The target is the UPF0235 protein DD637_06395 from the PVC group of bacteria, or possibly one domain of it. Its binding site spans β-strands, neighboring loops and a helical flank, and the binder is a 119-residue nanobody. All structures and outcomes below are computed, so experiments might show different effects on binding.

Target sequence: MADWLAETPEGVVVAVKARPRSSRAGLDGFFDGAVKVRVRCAPVDGKANKELVETLADAFGLPKSAVVFVSGETSKTKRLLLRGVSAARVRSVVGC

Starting nanobody: QVQLVESGGGLVQPGGSLRLSCAASGFSLSSRDTYWVRQAPGKGPEWLSHMNPSGSTKKYTDSVKGRFTISRDNAKNTLYLQMNSLKPDDTAVYYCVALDEGGIGRLYWGQGTQVTVSS

Here is the predicted structure of the unmutated complex.
């Protein structure tokens, strides 16, 4: 089973699908093996990715520097490392 | 351009040792978070180790703690993974990873080096 969540010695890697051009930013539940995240920005010039990082940081109470891309900057499914958080914390916030 | 190149992989018998090297170009490792990650056939990536920018904090996953050591030579701009007491379960492609915090933070990955532990 491909897991949406992988533990690391420093934090947790999560699979994410962004919904650009949304009226509100924020976590939008879990679907199809990924955390859904609404962002307002259009998916151009990296703006949606920057807002995605900010939205995840806010949702988990992290500084922006603790949310970094692992892979998938230009893909539908992205993977980001959330530094300094436990898997239990991530599951609690996402509601899984 | 940023490049990470791993080397030092190969075939080794159980109980043996290898040292992996990761030469960086296009940026300095001395100011960056660095990681070792491996991927065995049919499995997801396993994040093995992390070293902070100063090198003062080094962390390991339980499966390698006490056997593997992350280190860095800043003058050579090279990251290392010393692997001792190797087991067949350590067979995987090993990746060097470094954090770049310019703009949006992102991880840069090497191409990987194969390690095979077999009789």
């Amino acid at each position: 089973m491909a897991d949406w969540l992988a533990e690391t010695p420093e934090g947790v890697v999560v699979a994410v699908k962004a919904r650009p051009r949304s009226s509100r930013a924020g976590l939008d539940g879990f679907f199809d093996g990924a955390v859904k995240v609404r962002v307002r920005c259009a998916p151009v010039d990296g703006k949606a990715n920057k807002e995605l990082v900010e939205t995840l940081a806010d949702a988990f109470g992290l500084p922006k520097s603790a949310v970094v891309f692992v892979s998938g900057e230009t893909s539908k499914t992205k993977r980001l490392l959330l530094r300094g958080v436990s898997a239990a914390r991530v599951r609690s916030v996402v509601g899984c | 351009q940023v490049q990470l190149v791993e080397s030092g992989g190969g075939l080794v018998q159980p109980g043996g040792s290898l040292r992996l090297s990761c030469a960086a170009s296009g940026f300095s490792l001395s100011s960056r978070d660095t990681y070792w990650v491996r991927q065995a056939p049919g499995k997801g990536p396993e994040w093995l180790s992390h070293m902070n920018p100063s090198g003062s904090t080094k962390k390991y996953t339980d499966s390698v703690k006490g056997r593997f050591t992350i280190s860095r030579d800043n003058a050579k701009n090279t990251l290392y993974l010393q692997m001792n007491s190797l087991k067949p379960d350590d067979t995987a492609v090993y990746y060097c990873v470094a954090l770049d915090e310019g703009g949006i933070g992102r991880l840069y990955w090497g191409q990987g080096t194969q390690v095979t532990v077999s009789s």

Numbering is sequential along each chain and follows no antibody scheme. At the outset, the nanobody's CDR3 runs along the target's Val68–Val70 strand, with Gly105 and Leu107 hydrogen bonding to the Phe69 backbone. The binder's Asp33 and Tyr35 (CDR1) and His50 (CDR2) face the target's Glu10 and Arg83, while framework residues Trp47 and Trp109 touch Val70. Each variant is made from, and compared with, the leading design at that point, called the template.

Changing Gly105 to Trp and Arg106 to Trp, both in CDR3, reduces predicted binding. Trp105 keeps the backbone bond and adds contact with the target's Ser65 and Val68, while Trp106 lies against Phe69 and Glu73. The salt bridges from binder position 106 to Glu73 and from binder Glu101 to Arg83 disappear, and the added aromatic surface apparently does not compensate.

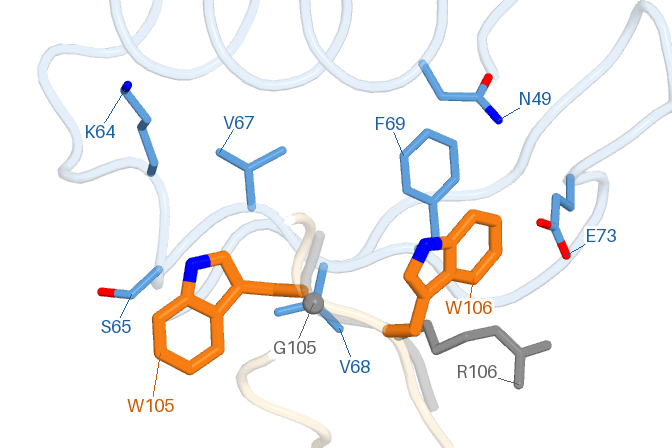
Gly105 to Trp and Arg106 to Trp near target Ser65, Val68, Phe69 and Glu73, with old side chains gray, new ones orange and target residues blue. Throughout, dashed lines are the polar contacts of just the one model drawn; the text follows the consensus of the predictions, so the two can differ.

Arg106 to Met alone comes out ahead in the prediction and becomes the template. Methionine gives up the salt bridge and only grazes the target's Val68, Phe69 and Glu73. These contacts do not explain the gain, but the ion pair seems dispensable here.

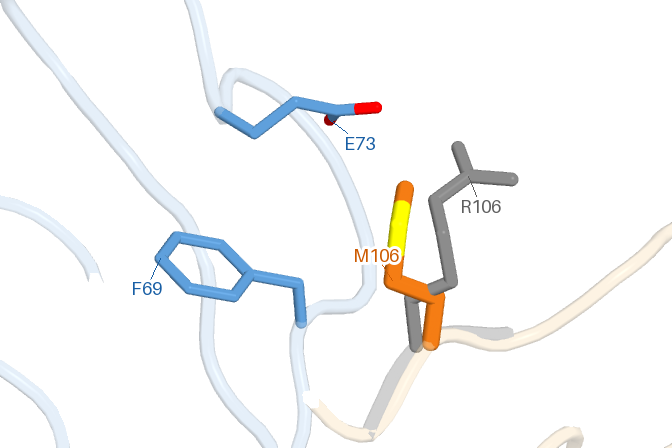
Arg106 to Met beside target Phe69 and Glu73.

Gly103 to Glu with Gly105 to Asn brings a predicted gain, and both are carried forward. Position 103, previously without a lasting contact, now forms a salt bridge with Lys50 on the target's helix. Asn105 retains the Phe69 backbone bond, touches Val68 and hydrogen bonds to the Ser65 backbone. Either substitution could be responsible, and together they outweigh the loss of binder His50's hydrogen bond to Glu10.

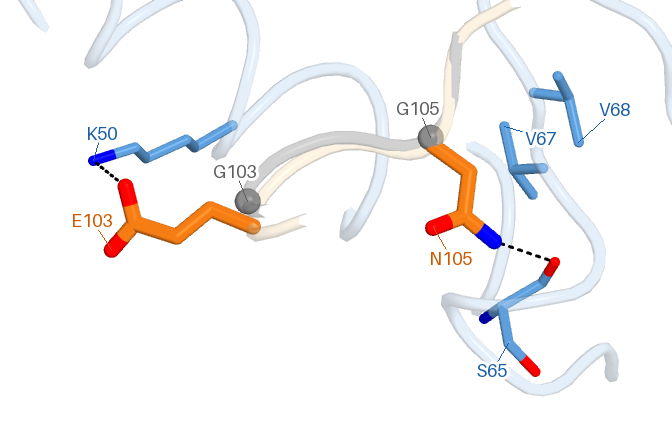
Gly103 to Glu and Gly105 to Asn near target Lys50, Ser65 and Val68.

With Tyr35 to Val and Glu103 to Gln, the variant scores far below the template. Tyrosine hydrogen bonds to the target's Glu10 and rests against Glu10 and Leu81, whereas the short valine reaches neither. Neutral Gln103 lets go of Lys50. Two separate anchors are thus lost, with only a new contact between binder Ile104 and target Val53 in return.

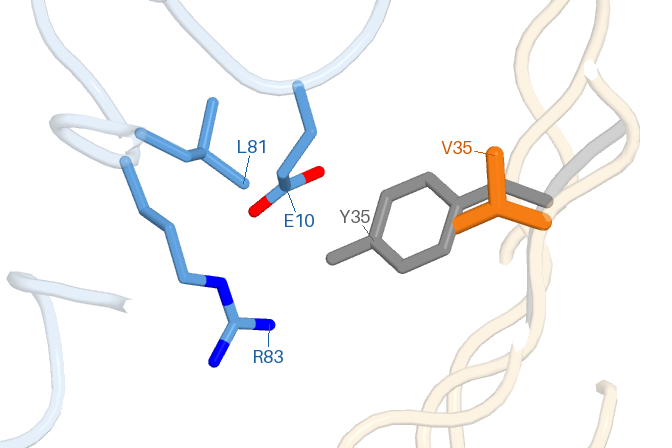
Tyr35 to Val near target Glu10, Leu81 and Arg83.

Tyr35 to Asn together with Ile104 to Ala is predicted to destabilize the complex greatly. The nanobody cannot be placed reliably, so its new contacts are unknown. Both side chains shrink, removing the ring beside the target's Leu81 and most of the group that meets Asn49, Lys50 and Phe69.

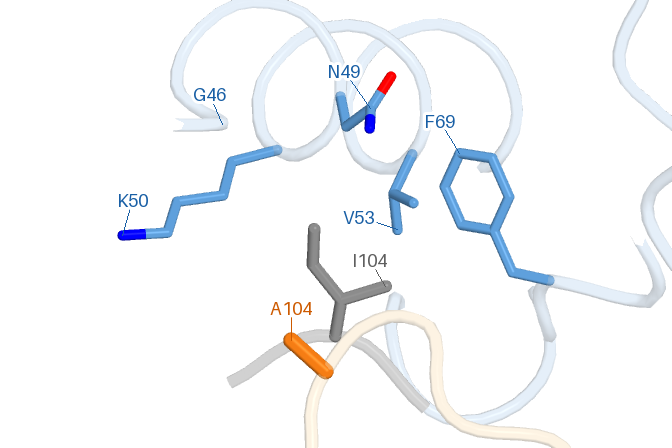
Ile104 to Ala, overlaid on the template's pose, near target Asn49, Lys50 and Phe69.

Ile104 to Asn alone leaves predicted binding essentially unchanged. Asparagine keeps contact with the target's Phe69 but loses Asn49 and Lys50, while binder Trp109 settles against Val70 and hydrogen bonds to its backbone. Position 104 thus appears to tolerate a polar residue, although the template keeps isoleucine.

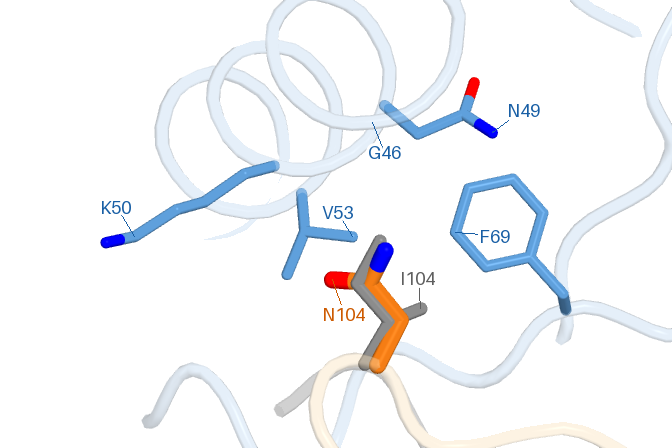
Ile104 to Asn near target Asn49, Lys50 and Phe69.

Combining His50 to Lys with Leu107 to Met gives a large predicted loss. The binder's new lysine forms a salt bridge with Glu10 but also approaches the target's positive Arg83, and binder Tyr35 loses Leu81. Met107 preserves leucine's contacts with Val68, Val70 and the Phe69 backbone, and Trp109 again engages Val70. Charge repulsion is a plausible cause, though the substitutions are not tested separately.

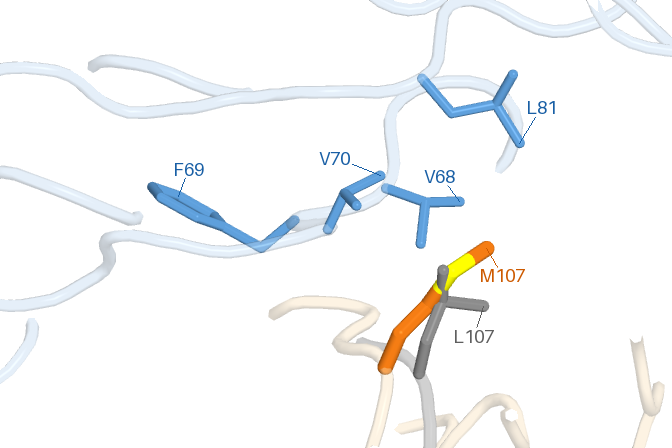
Leu107 to Met near target Val68, Phe69 and Val70.

Tyr35 to Leu with Glu103 to Thr comes out behind in the prediction. Leucine is hydrophobic but does not maintain tyrosine's contacts with the target's Glu10 and Leu81, which suggests that reach and shape matter here. Threonine, short and uncharged, only brushes the target's Lys50.

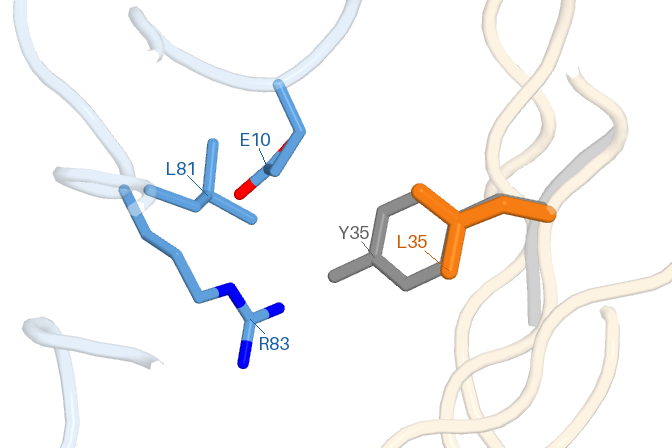
Tyr35 to Leu near target Glu10, Leu81 and Arg83.

Predicted binding is sharply reduced by Lys59 to Ser in CDR2 with Leu107 to Trp, and no dependable arrangement of the complex emerges. In the template, Lys59 leans on the target's Pro9 and Leu107 sits against Val68 and Val70. Serine may be too short for the first role, or tryptophan too bulky for the second.

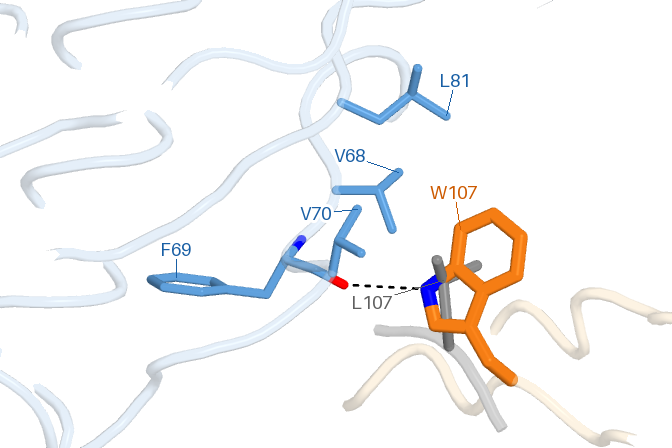
Leu107 to Trp near target Val68, Val70 and Leu81.

The variant carrying Tyr35 to Lys and Glu103 to Asp scores below the template. Lys35 pairs with the target's Glu10 but gives up Leu81. Aspartate keeps the negative charge yet, being one carbon shorter, loses the target's Lys50 and makes only glancing contact with Lys64. Complementary charge alone seems insufficient.

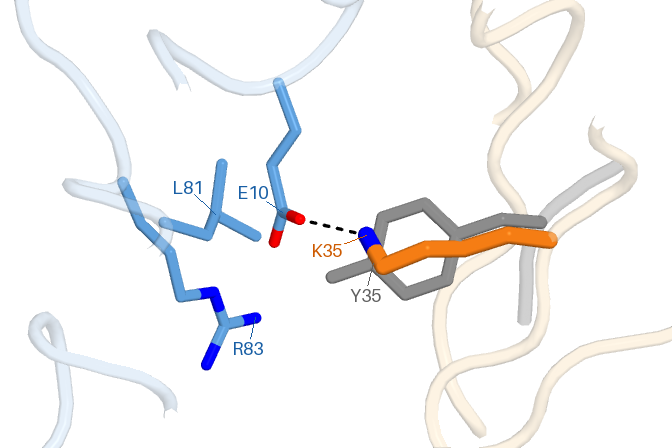
Tyr35 to Lys near target Glu10, Leu81 and Arg83.

His50 to Tyr makes no appreciable difference to predicted binding and is not retained. The new ring lies against the target's Glu10, as histidine does, and adds a hydrogen bond to Arg83. A larger neutral ring evidently fits, but the extra bond may only replace one with water.

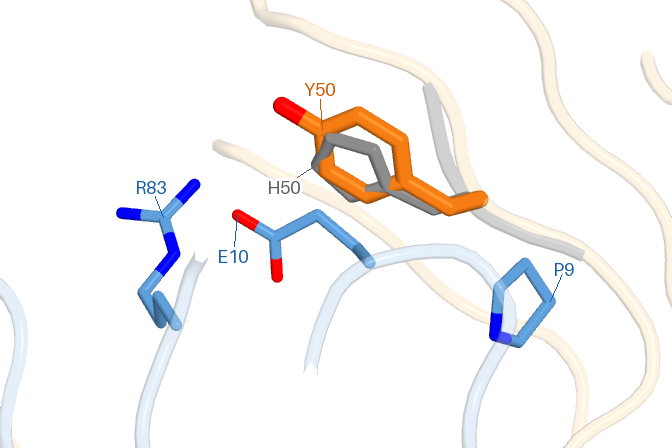
His50 to Tyr near target Pro9, Glu10 and Arg83.

A large predicted loss follows Tyr35 to Asn with Glu103 to Asp. Neither shortened side chain holds on to the target, and the nanobody shifts position. Releasing Glu10 and Leu81 on one side and Lys50 on the other probably leaves the original orientation poorly supported.

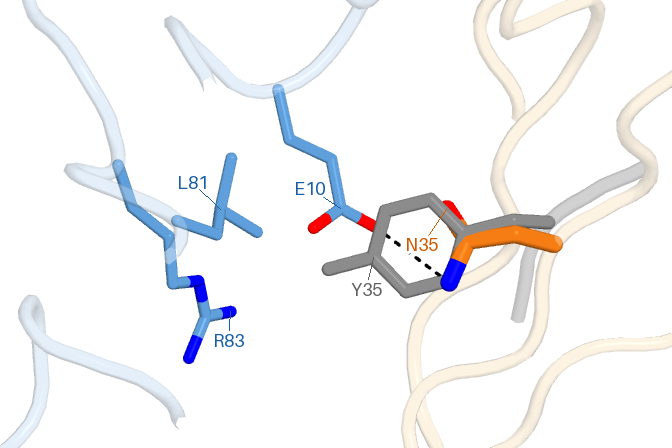
Tyr35 to Asn near target Glu10, Leu81 and Arg83.

Tyr35 to Phe with Met106 to Arg scores level with the template, which stays in place. Phenylalanine lacks the hydrogen bond to the target's Glu10 but still contacts Glu10 and Leu81, and Arg106 restores the Glu73 salt bridge. The ring appears to matter more than its hydroxyl, although the two substitutions could offset each other.

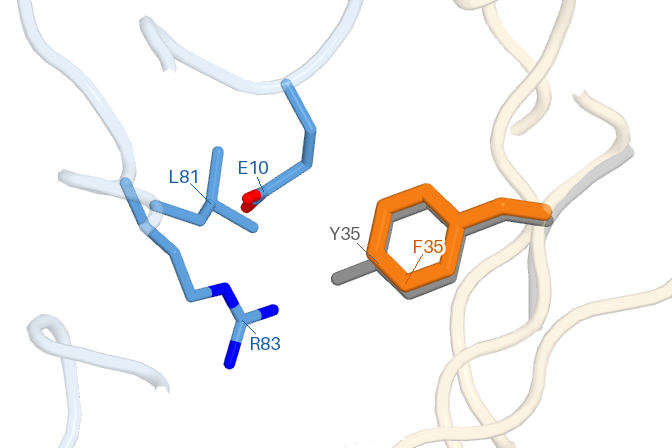
Tyr35 to Phe near target Glu10, Leu81 and Arg83.

Tyr35 to Arg with Met106 to Tyr falls far behind in the prediction. Arg35 forms a salt bridge with the target's Glu10 but loses Leu81 and brings positive charge close to Arg83. Tyr106 adds Phe69 to methionine's contact with Glu73. As position 106 loses no partner, position 35 is the likelier source of the penalty.

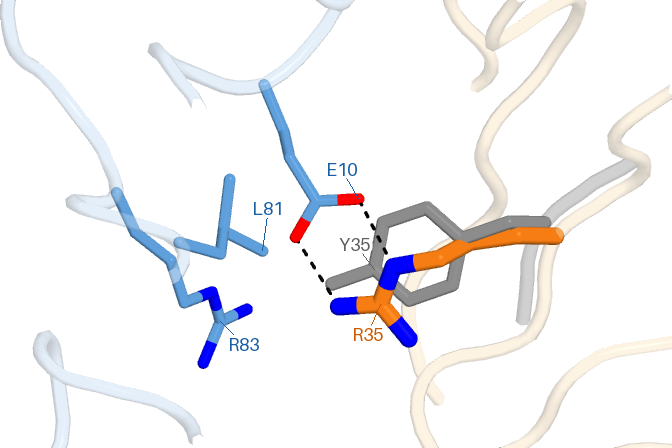
Tyr35 to Arg near target Glu10, Leu81 and Arg83.

Ile104 to Val with Met106 to Arg improves predicted binding, and the pair enters the template. Valine keeps the target's Lys50 and Phe69 and exchanges Asn49 for the hydrophobic Val53, while arginine again pairs with Glu73. Valine may fit this patch better, but it is not tested alone. Arginine scored below methionine earlier, so its value may depend on its neighbors.

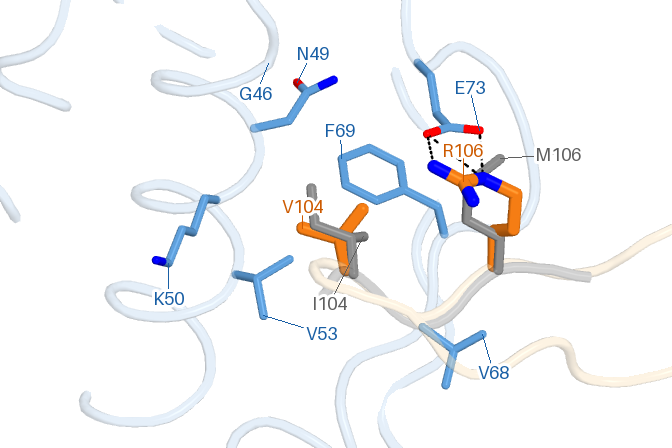
Ile104 to Val and Met106 to Arg near target Lys50, Val53, Phe69 and Glu73.

Lys59 to Asn with Leu107 to Glu is predicted to destabilize the complex severely, leaving the binder's placement uncertain. Glutamate would put a charge against the target's nonpolar Val68 and Val70, where shedding water is costly. The shorter Asn59 might also lose Pro9, and the two effects cannot be separated.

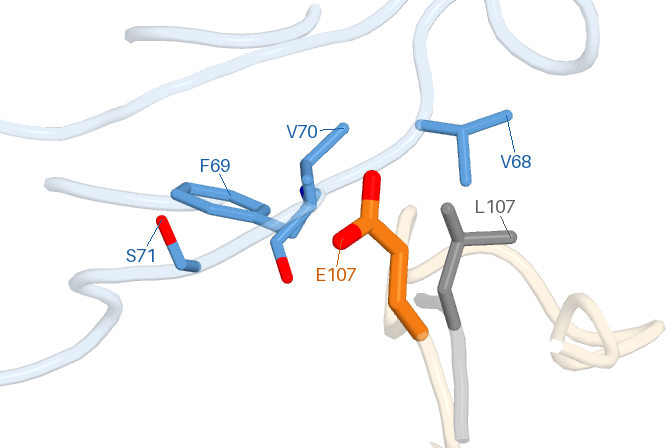
Leu107 to Glu, overlaid on the template's pose, near target Val68, Phe69 and Val70.

After Arg106 to Tyr and Leu107 to Val, predicted binding is about the same, and neither is adopted. Tyrosine replaces the salt bridge with contact against the target's Phe69 and Glu73. Val107 keeps the backbone bond and Val70 but loses Val68, and binder Val104 slips away from Val53. A smaller aliphatic residue seems acceptable at 107, at least beside this tyrosine.

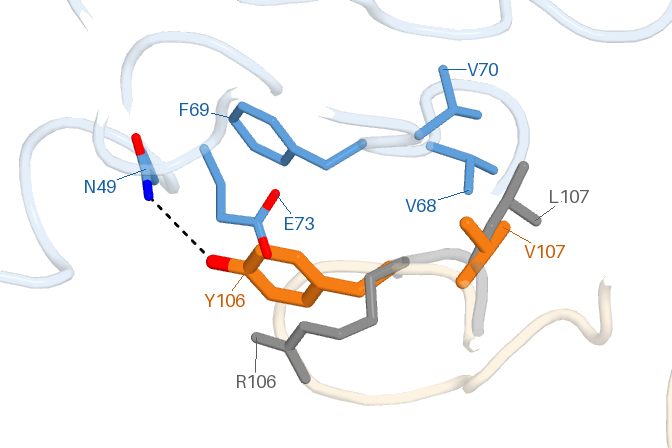
Arg106 to Tyr and Leu107 to Val near target Val68, Phe69, Val70 and Glu73.

Leu99 to Met with Asp100 to Met, both in CDR3, scores above the template and replaces it. Met99 touches the target's Val68 and Arg83 just as leucine does, and position 100 has no persistent target contact before or after. The contacts offer no explanation, though removing a charge or altering the loop's conformation might contribute.

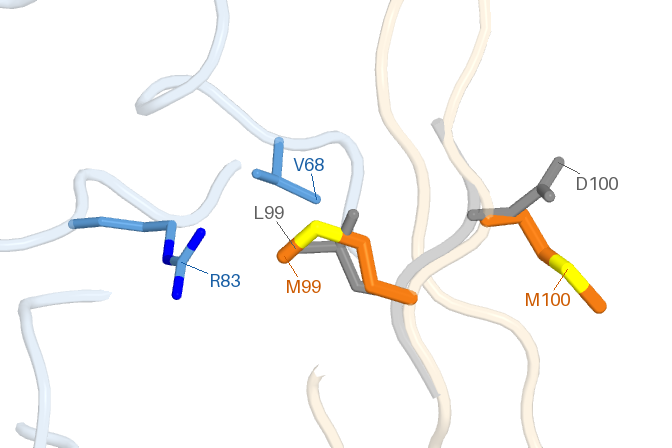
Leu99 to Met and Asp100 to Met near target Val68 and Arg83.

This variant is the best design overall, scoring far above the starting nanobody with a confidently modelled interface. It carries Met99, Met100, Glu103, Val104 and Asn105, all in CDR3, and position 106 has returned to arginine.

Final nanobody: QVQLVESGGGLVQPGGSLRLSCAASGFSLSSRDTYWVRQAPGKGPEWLSHMNPSGSTKKYTDSVKGRFTISRDNAKNTLYLQMNSLKPDDTAVYYCVAMMEGEVNRLYWGQGTQVTVSS

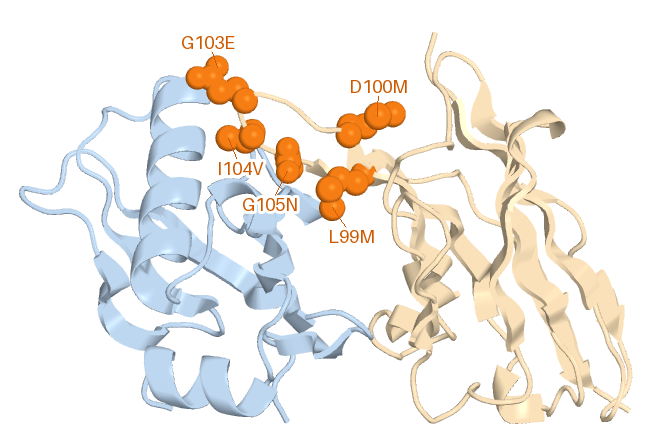
The final complex, with the target pale blue, the binder pale orange and side chains that differ from the start as orange spheres.

The predictions favor a binder whose CDR3 pairs with the target's Phe69 backbone through positions 105 and 107, with a modest aliphatic residue such as Leu107 against Val68 and Val70. Around this core, the preferred combination is Met99 and Met100, a Glu103 long enough to reach the target's Lys50, a compact Val104 against Val53 and Phe69, and Asn105 bonding to the Ser65 backbone. Position 106 is permissive, accepting arginine, methionine or tyrosine. Beside the target's Glu10, the predictions favor neutral aromatic rings at binder positions 35 and 50, the former also reaching Leu81. Binder Asp33, Trp47 and Trp109 supply further contacts but are never varied.

The predictions disfavor nonaromatic residues at 35, positive charge near the target's Arg83, shorter or neutral residues at 103, tryptophans at both 105 and 106, and a bulky or charged residue at 107 combined with a shortened Lys59. Each of these warnings comes from paired substitutions, so it applies most firmly to the combinations examined.